Design review of a minibinder against an Enterococcus HTH merR-type domain-containing protein

Target sequence, possibly one domain of the protein: MSHLFRKLVDNENLLVGISELSQMCDISPRQLRYWEQKGFIQSVPQEENAPRKYRLPTVVKVEMIKTFLDEGFTLAKAVEKADKKIKTAHHIRKVFSGVLQNLEVINERFTIISLGPVDDEGKILHIIHDEETERLQYEVLPANQTIDFKKFKQCTSKQAE

Starting binder, 63 residues: MKKLTKKQKKREKKLQELLDIALIEVAIYNPDTYPIIARLFKKFAVYAASNDKVYKEVVKTFQ

Here is the predicted structure of the unmutated complex.
Amino acid sequence: MSHLFRKLVDNENLLVGISELSQMCDISPRQLRYWEQKGFIQSVPQEENAPRKYRLPTVVKVEMIKTFLDEGFTLAKAVEKADKKIKTAHHIRKVFSGVLQNLEVINERFTIISLGPVDDEGKILHIIHDEETERLQYEVLPANQTIDFKKFKQCTSKQAE
Amino acid sequence: MKKLTKKQKKREKKLQELLDIALIEVAIYNPDTYPIIARLFKKFAVYAASNDKVYKEVVKTFQ
Repeated sequence: MSHLFRKLVDNENLLVGISELSQMCDISPRQLRYWEQKGFIQSVPQEENAPRKYRLPTVVKVEMIKTFLDEGFTLAKAVEKADKKIKTAHHIRKVFSGVLQNLEVINERFTIISLGPVDDEGKILHIIHDEETERLQYEVLPANQTIDFKKFKQCTSKQAE
Repeated sequence: MKKLTKKQKKREKKLQELLDIALIEVAIYNPDTYPIIARLFKKFAVYAASNDKVYKEVVKTFQ
């Protein structure tokens, strides 16, 4: 189930027309053409006289710019902030590509997030969230070693120890 | 915003279910952008529900 968002945004056949983008993001077609002229966004190369089309990553960027404009930023600043978020997201994804190994919920109480490898020996970081206490615990275990759930399953909100 | 037909509303619901799966990845890797992308995906589901080519392309992505 991994990378479905990435597959969606990378789908080059998933296109949105300028009028639909305009309605979706509440930005006029004239403004979208101006943003493209300034190099803030890019349409897909089209046949002559064909309507402008945009890929999903550009649609996301337009929504980000609109969000910052609505917060009161100038267009130039809104674009700068959108570009920064996009670069940060790419950097985070590059660093964490393949890091999420497993996510598991036990007894509708404990959420276990397994991340790794965290060292050259291939150890996995497990983050354990207890929904009743809202506490986080961390364990680093060798690859293929499972968490001892007995110590977590015995921890409940109804004991006074 | 224009009203969707019965068929288009059924498509919108299916699209939102599929897009919600993709939003799990956003929540994990890009949590600070999650509200913006989730809001956009609600609007995109309406658009895609009314456009056969876009609808089929999204469904194909989740095959």

The site is a largely hydrophobic surface with polar edges. Binder helix 1 lies against target L4, F5 and F96. Helix 2 runs from target K85 past E63 and V60 to M24 and V16, and helix 3 covers target K7, L8, N11 and L14. All structures and binding effects here are predicted, not measured. Each design is made from the best one so far, called the parent, and compared with it.

Design 1 combines Y29K, I37F, Y47A and F62L. In the parent, Y29 touches target F96, I37 target F5, and F62 target L4, while Y47 covers target V16, E20 and M24 and hydrogen bonds to the L15 backbone. The predicted outcome is a large loss of binding. No reliable bound arrangement emerges, so contacts cannot assign blame, though stripping aromatic rings from several hydrophobic patches is a plausible cause.

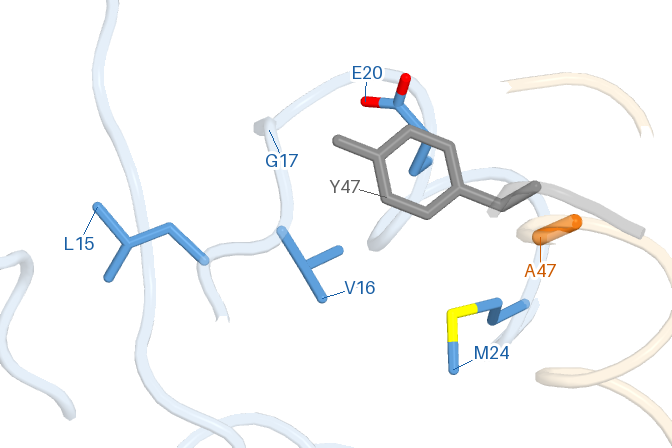
Y47A beside target L15, V16, E20 and M24, with the old side chain gray, the new one orange and target residues blue. Throughout, dashed lines are the polar contacts of just the one model drawn; the text goes by what most predictions agree on, which may be fewer bonds.

Design 2 makes K2P and K43R. Binder K2 has no lasting contact, while K43 lies against target M24, hydrogen bonds to its backbone and forms a salt bridge with target E63. The pair leaves a stronger predicted binder, which becomes the parent. R43 keeps the same interactions, P2 grazes target Q23, and binder I24 and I28 gain target L103 and I113, respectively. Arginine may bridge its partners more comfortably, or proline may steady the binder's N-terminal loop; the two effects are not separated.

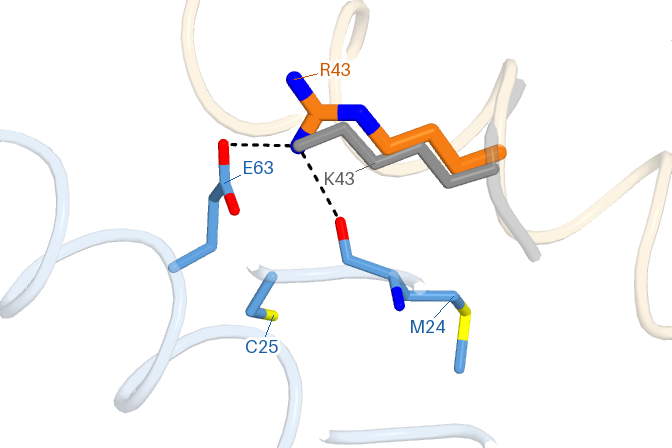
K43R beside target M24, C25 and E63.

Design 3 makes I21V, at a contact with target L4, and Y47R, at the ring covering target V16, E20 and M24. As a result, predicted affinity decreases sharply. V21 still touches target L4, but R47 turns to target Q23 and M24, giving up V16, E20 and the backbone bond to L15. Binder I28 also loses target I113. A charged group may be a poor cover for the patch around target V16.

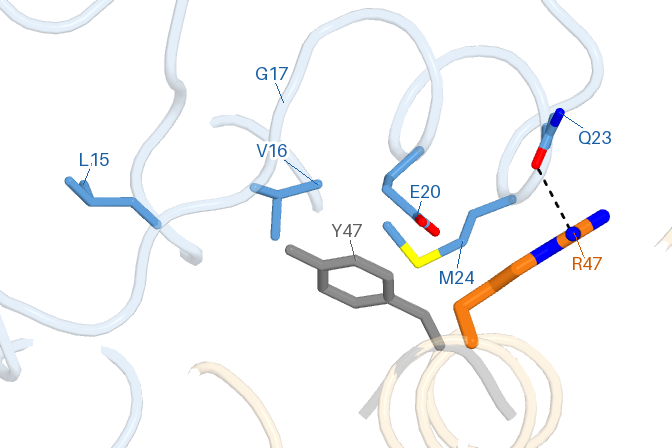
Y47R beside target V16, E20, Q23 and M24.

Design 4 introduces I37Y and R39Y. I37 rests against target F5 and V60, and R39 forms a salt bridge with target E63 and a hydrogen bond with T67. By the prediction, these mutations likely diminish binding greatly. Y37 keeps its neighbors, whereas Y39 merely leans on target E63, and binder helix 1 loses contacts with target L4, R93 and L103. Extra bulk at position 37 may displace that helix, and the lost polar bonds may add to the cost.

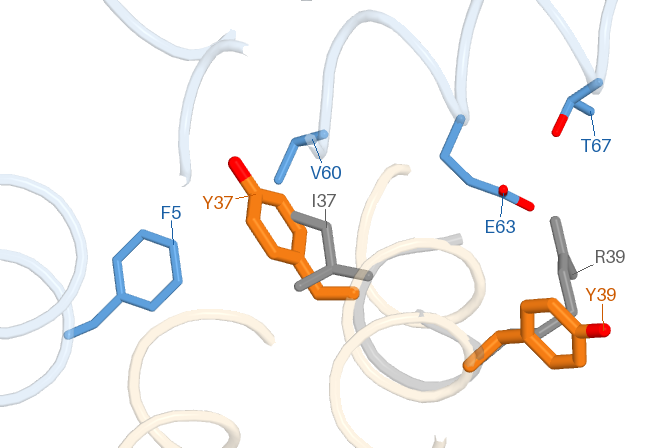
I37Y and R39Y beside target F5, V60, E63 and T67.

Design 5 pairs R39I with F41D, replacing the partner of target E63 and T67 and a ring that touches target F5 and L8. The computed effect on binding is strongly negative. The binder has no dependable placement. Burying a carboxylate among hydrophobic side chains is a likely penalty, although R39I may contribute.

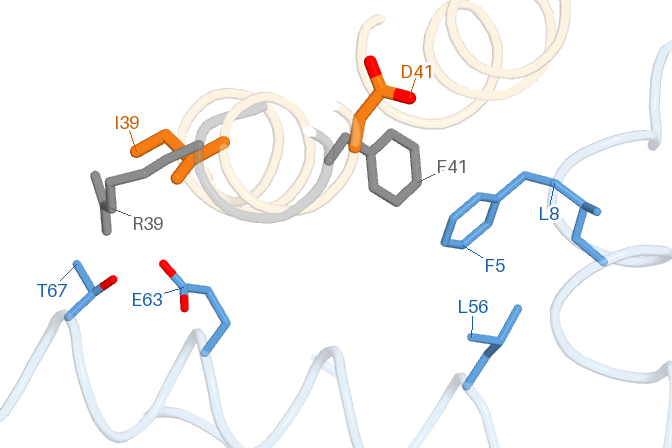
F41D and R39I beside target F5, L8, L56, E63 and T67.

Design 6 carries E25D, Y29W, R43Q and F44W. E25 hydrogen bonds to the backbone of target L4 and F5, touches H3 and pairs with R93. Y29 meets target F96 and L100, R43 target M24 and E63, and F44 target M24 and L56. Modelled binding is far down against the parent. D25 keeps the backbone bonds but loses target H3 and R93, and Q43 loses both its salt bridge and its backbone bond. Both tryptophans find hydrophobic partners, yet binder I24 and I28 lose theirs. The larger rings apparently cannot offset these losses.

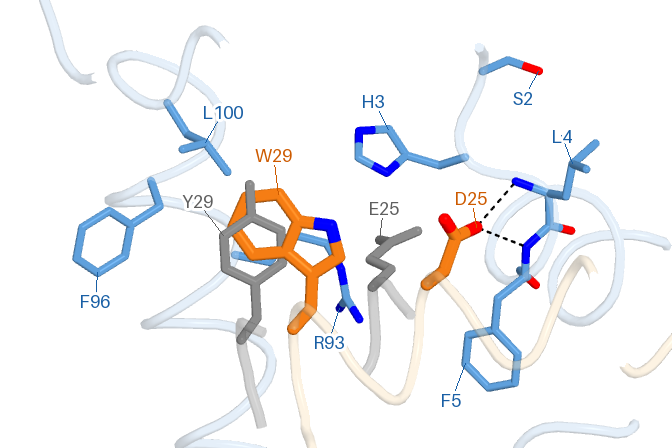
E25D and Y29W beside target H3, L4, F5, R93, F96 and L100.

Design 7 makes V26F and T61I. V26 touches target F5, and T61 lies against target K7 and L8 with a hydrogen bond to N11. The predicted outcome is no real change in binding, and the parent stays. F26 still meets target F5, and I61 trades the hydrogen bond for nonpolar contact with target N11. Gains and losses elsewhere seem to cancel.

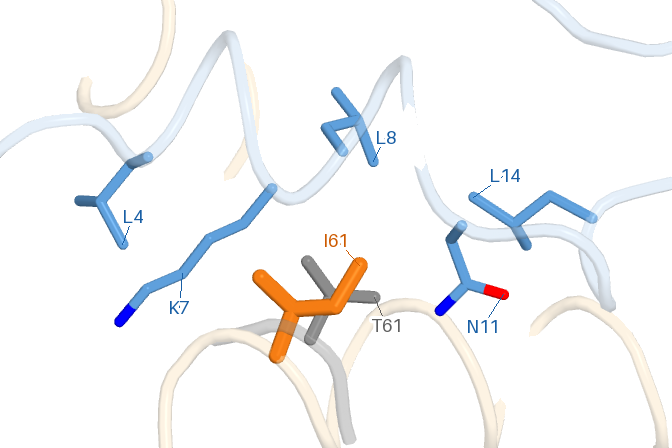
T61I beside target L4, K7, L8, N11 and L14.

Design 8 combines Q16R, I28L, I37V and T61I. Q16 has no regular partner, I28 touches target L100 and I113, I37 target F5 and V60, and T61 target K7, L8 and N11. The set leaves a weaker predicted binder. R16 stays unengaged, L28 loses target I113, V37 loses target V60, and I61 cannot hydrogen bond to target N11. Thinner hydrophobic packing may explain the drop.

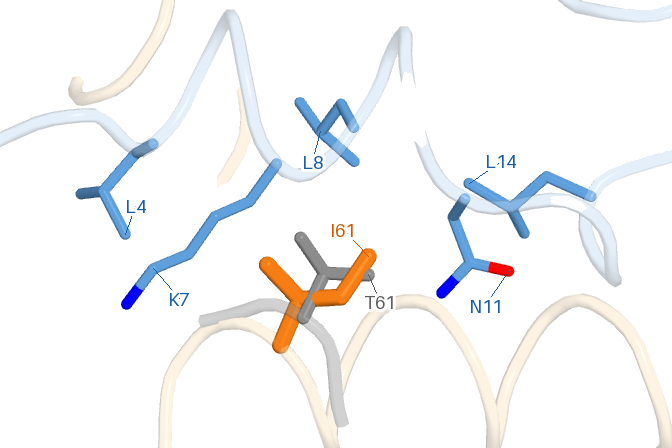
T61I among target L4, K7, L8, N11 and L14.

Design 9 makes E25I, I28V, Y47F and V58T. E25 bonds to the backbone of target L4 and F5, and Y47 to that of target L15; I28 touches target L100 and I113, and V58 target L14. Expected affinity decreases steeply as a result, with no trustworthy complex to inspect. E25I is a reasonable suspect, since an isoleucine side chain cannot accept hydrogen bonds from the amides at the start of a helix, but it is not tested alone.

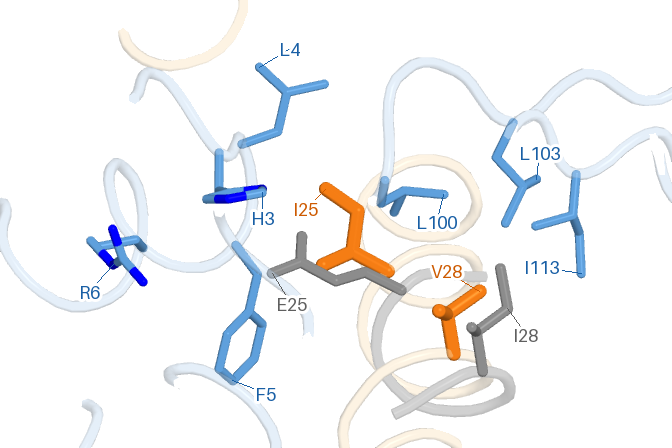
E25I and I28V beside target L4, F5, R6, L100, L103 and I113.

Design 10 takes just I37V and T61I, at the contacts with target F5 and V60 and with target K7, L8 and N11. From what the model says, the pair likely diminishes binding. V37 again loses target V60, while I61 adds target L14 but gives up its hydrogen bond. Binder E25 and I28 lose target R93 and I113, respectively. This pair can therefore produce a predicted loss without Q16R or I28L, perhaps by shifting helix 1.

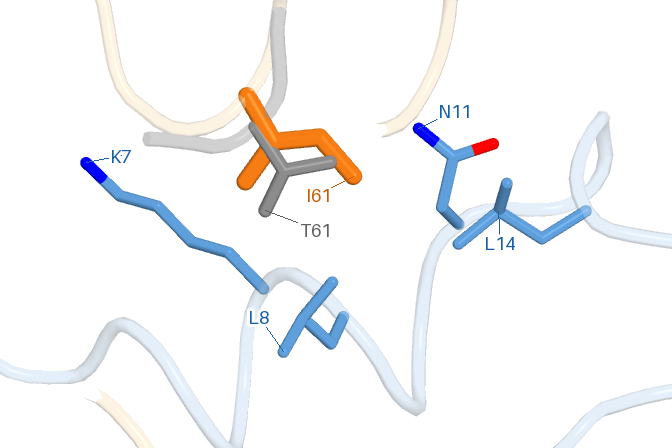
T61I beside target K7, L8, N11 and L14.

Design 11 makes N30A and Y47M. N30, in a loop, touches target A89 and hydrogen bonds to R93; Y47 covers target V16, E20 and M24 and bonds to the L15 backbone. The predicted effect on binding is positive, and this becomes the parent. A30 only brushes target A89, and M47 covers the same patch as tyrosine without the hydrogen bond. Binder Y29 gains target I92, F44 gains target L14, and N51 bonds to target E20. Flexible nonpolar coverage seems sufficient at position 47, though either mutation could drive the gain.

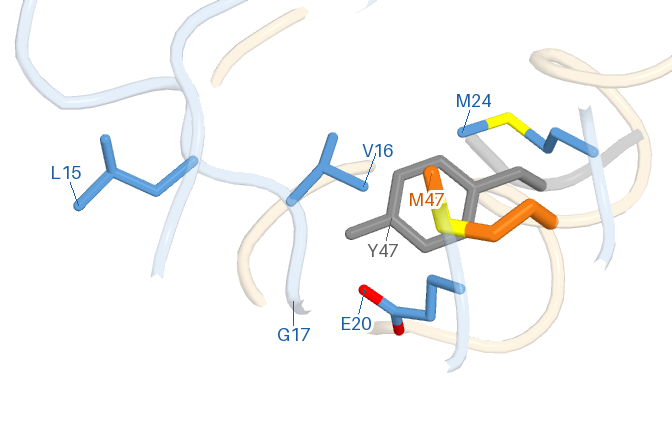
Y47M beside target L15, V16, E20 and M24.

Design 12 makes I36S and F44V in helix 2. I36 sits against target E63, M64 and T67, and F44 against target L14, M24 and L56. The computed outcome is a large loss of binding, with no convincing docked structure. Shrinking both side chains probably removes much of the hydrophobic surface that seats this helix.

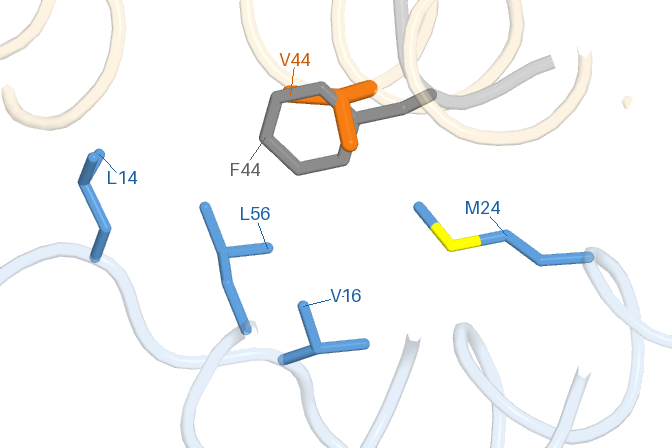
F44V beside target L14, V16, M24 and L56.

Design 13 makes L19I and R39K. L19 skims target L8, and R39 bonds with target E63 and T67. The changes leave an about equally good predicted binder, so the parent is kept. Neither new residue holds a steady contact, while binder F41 gains target L56 and V58 gains target L8. The bonds of R39 appear dispensable here, perhaps because binder R43 also pairs with target E63.

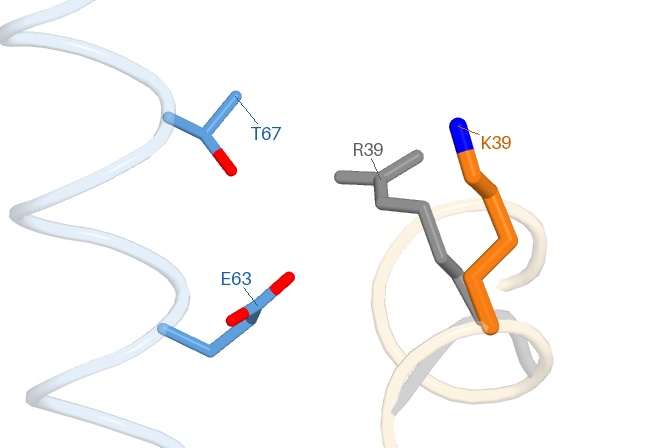
R39K beside target E63 and T67.

Design 14 combines I36V, F41W, R43N and V58Y. I36 meets target E63, M64 and T67, F41 target F5, R43 target M24 and E63, and V58 target L14. Predicted affinity decreases greatly, and the binder cannot be placed with confidence. Larger rings may crowd the interface, and asparagine lacks arginine's reach and charge, but no contacts confirm either explanation.

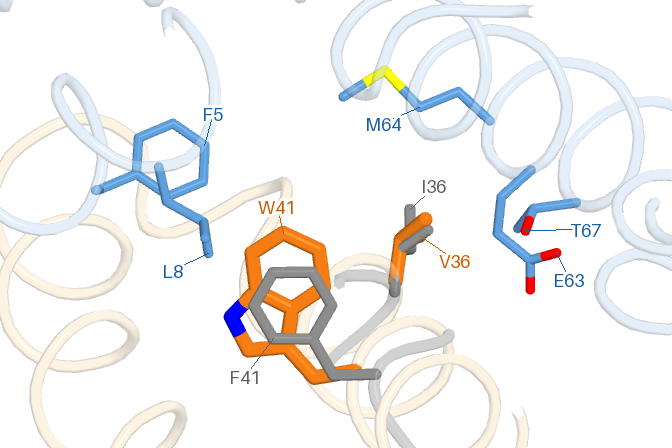
I36V and F41W beside target F5, L8, E63, M64 and T67.

Design 15 makes R11K, E17K, V54I and F62V. R11 and E17 have no stable contacts, V54 lightly touches target L14 and L15, and F62 rests on target L4 and L8. According to the model, the set likely enhances binding, and it becomes the parent. K17 forms a salt bridge with target E108, I54 reaches target V16, V62 retains target L4, and K11 stays free. The new charge pair and the closer fit at position 54 are plausible contributors, neither of them isolated.

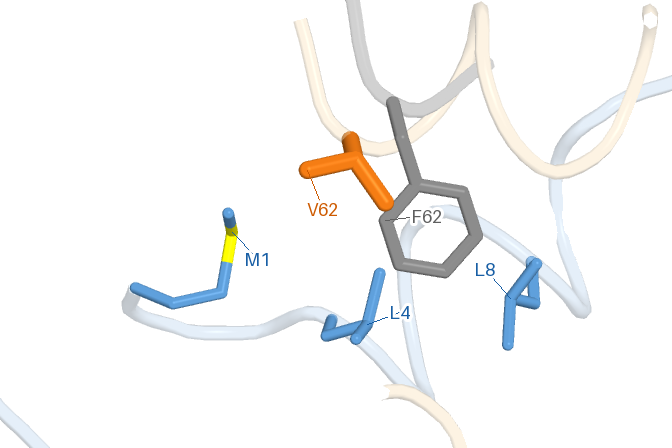
F62V beside target M1, L4 and L8.

Design 16 makes Y29F and T61I. Y29 lies among target I92, R93, F96 and L100, and T61 touches target K7 and L8 and bonds to N11. The modelled effect on binding is neutral, and the parent stays. F29 keeps target F96 and L100, while I61 loses its hydrogen bond and adds target L4. Neither hydroxyl seems essential in this combination.

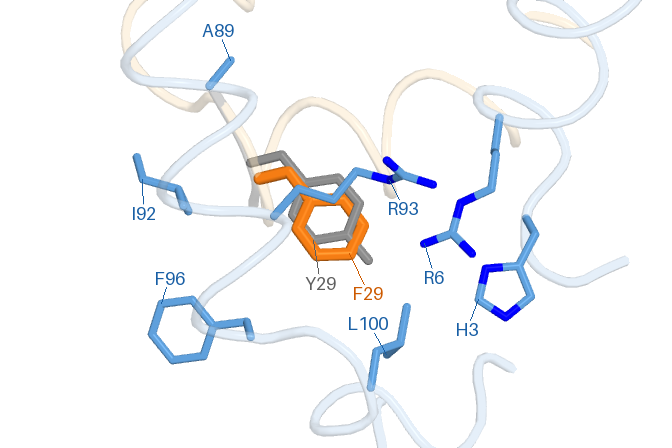
Y29F beside target I92, R93, F96 and L100.

Design 17 carries P2K, K11L, T33L and V62F. P2 grazes target Q23, K11 has no steady partner, T33 meets target M64 and K85, and V62 target L4. Predicted binding is down against the parent. K2 and L11 make no lasting contact, L33 keeps the same neighbors, and F62 adds target L8. Binder M1 lets go of target Q23 and M24, and Y29 of target L100. Proline may help position the binder's N-terminus, though the other mutations could share the blame.

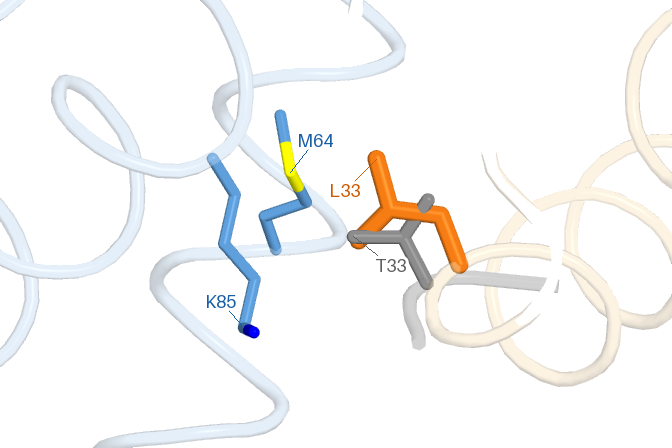
T33L beside target M64 and K85.

Design 18 makes M1L and I37V. Binder M1 lies against target Q23 and M24, and I37 against target F5 and V60. The predicted outcome is essentially unchanged binding, and the parent stays. L1 keeps the same partners, while V37 makes only glancing contact with its own. Valine at position 37 is thus tolerated in this setting, despite its shorter reach.

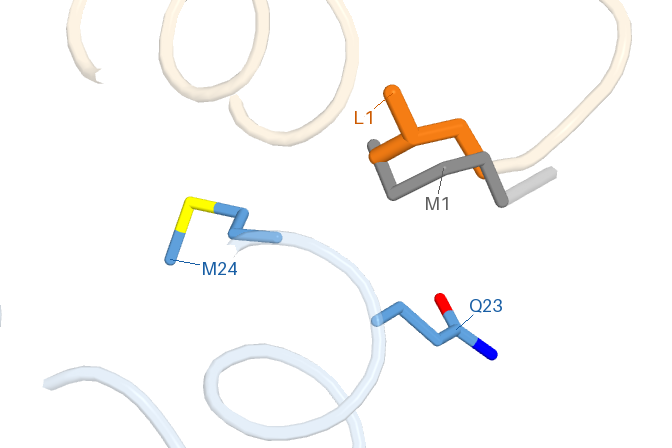
M1L beside target Q23 and M24.

The best design overall is design 15, predicted to bind far better than the start and with a confidently modelled interface. It carries K2P, R11K, E17K, N30A, K43R, Y47M, V54I and F62V.

Final sequence: MPKLTKKQKKKEKKLQKLLDIALIEVAIYAPDTYPIIARLFKRFAVMAASNDKIYKEVVKTVQ

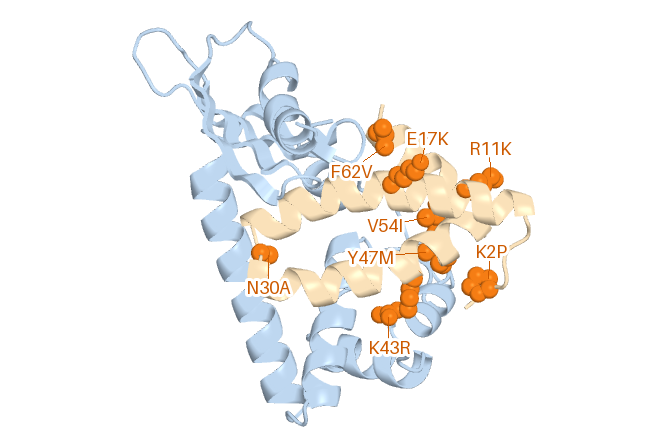
The final complex, with the target pale blue, the binder pale orange and side chains that differ from the start as orange spheres.

The predictions favor a closely fitted hydrophobic face. Binder A22, V26, I37 and F41 surround target F5, while binder I36 and L40 lie along the target helix from V59 to T67. Binder F44, M47, I54 and V58 cover the patch formed by target L14, V16 and M24, where position 47 suits a long nonpolar side chain. Binder I24, I28 and an aromatic ring at 29 extend the face toward target F96, L100, L103 and I113.

Around that face, the favored designs keep glutamate at binder position 25 for the backbone of target L4 to R6, arginine at 43 for target M24 and E63, lysine at 17 for target E108, and proline at 2. Binder positions 1, 19, 26, 39 and 61 accept some substitutions with little predicted effect, depending on the accompanying change.

The predictions disfavor designs that put charge at binder positions 29, 41 or 47, shrink 36 and 44, enlarge 37 or 41, or shorten the charged side chains at 25 and 43. Because every design changes several residues at once, these preferences are inferences from combinations.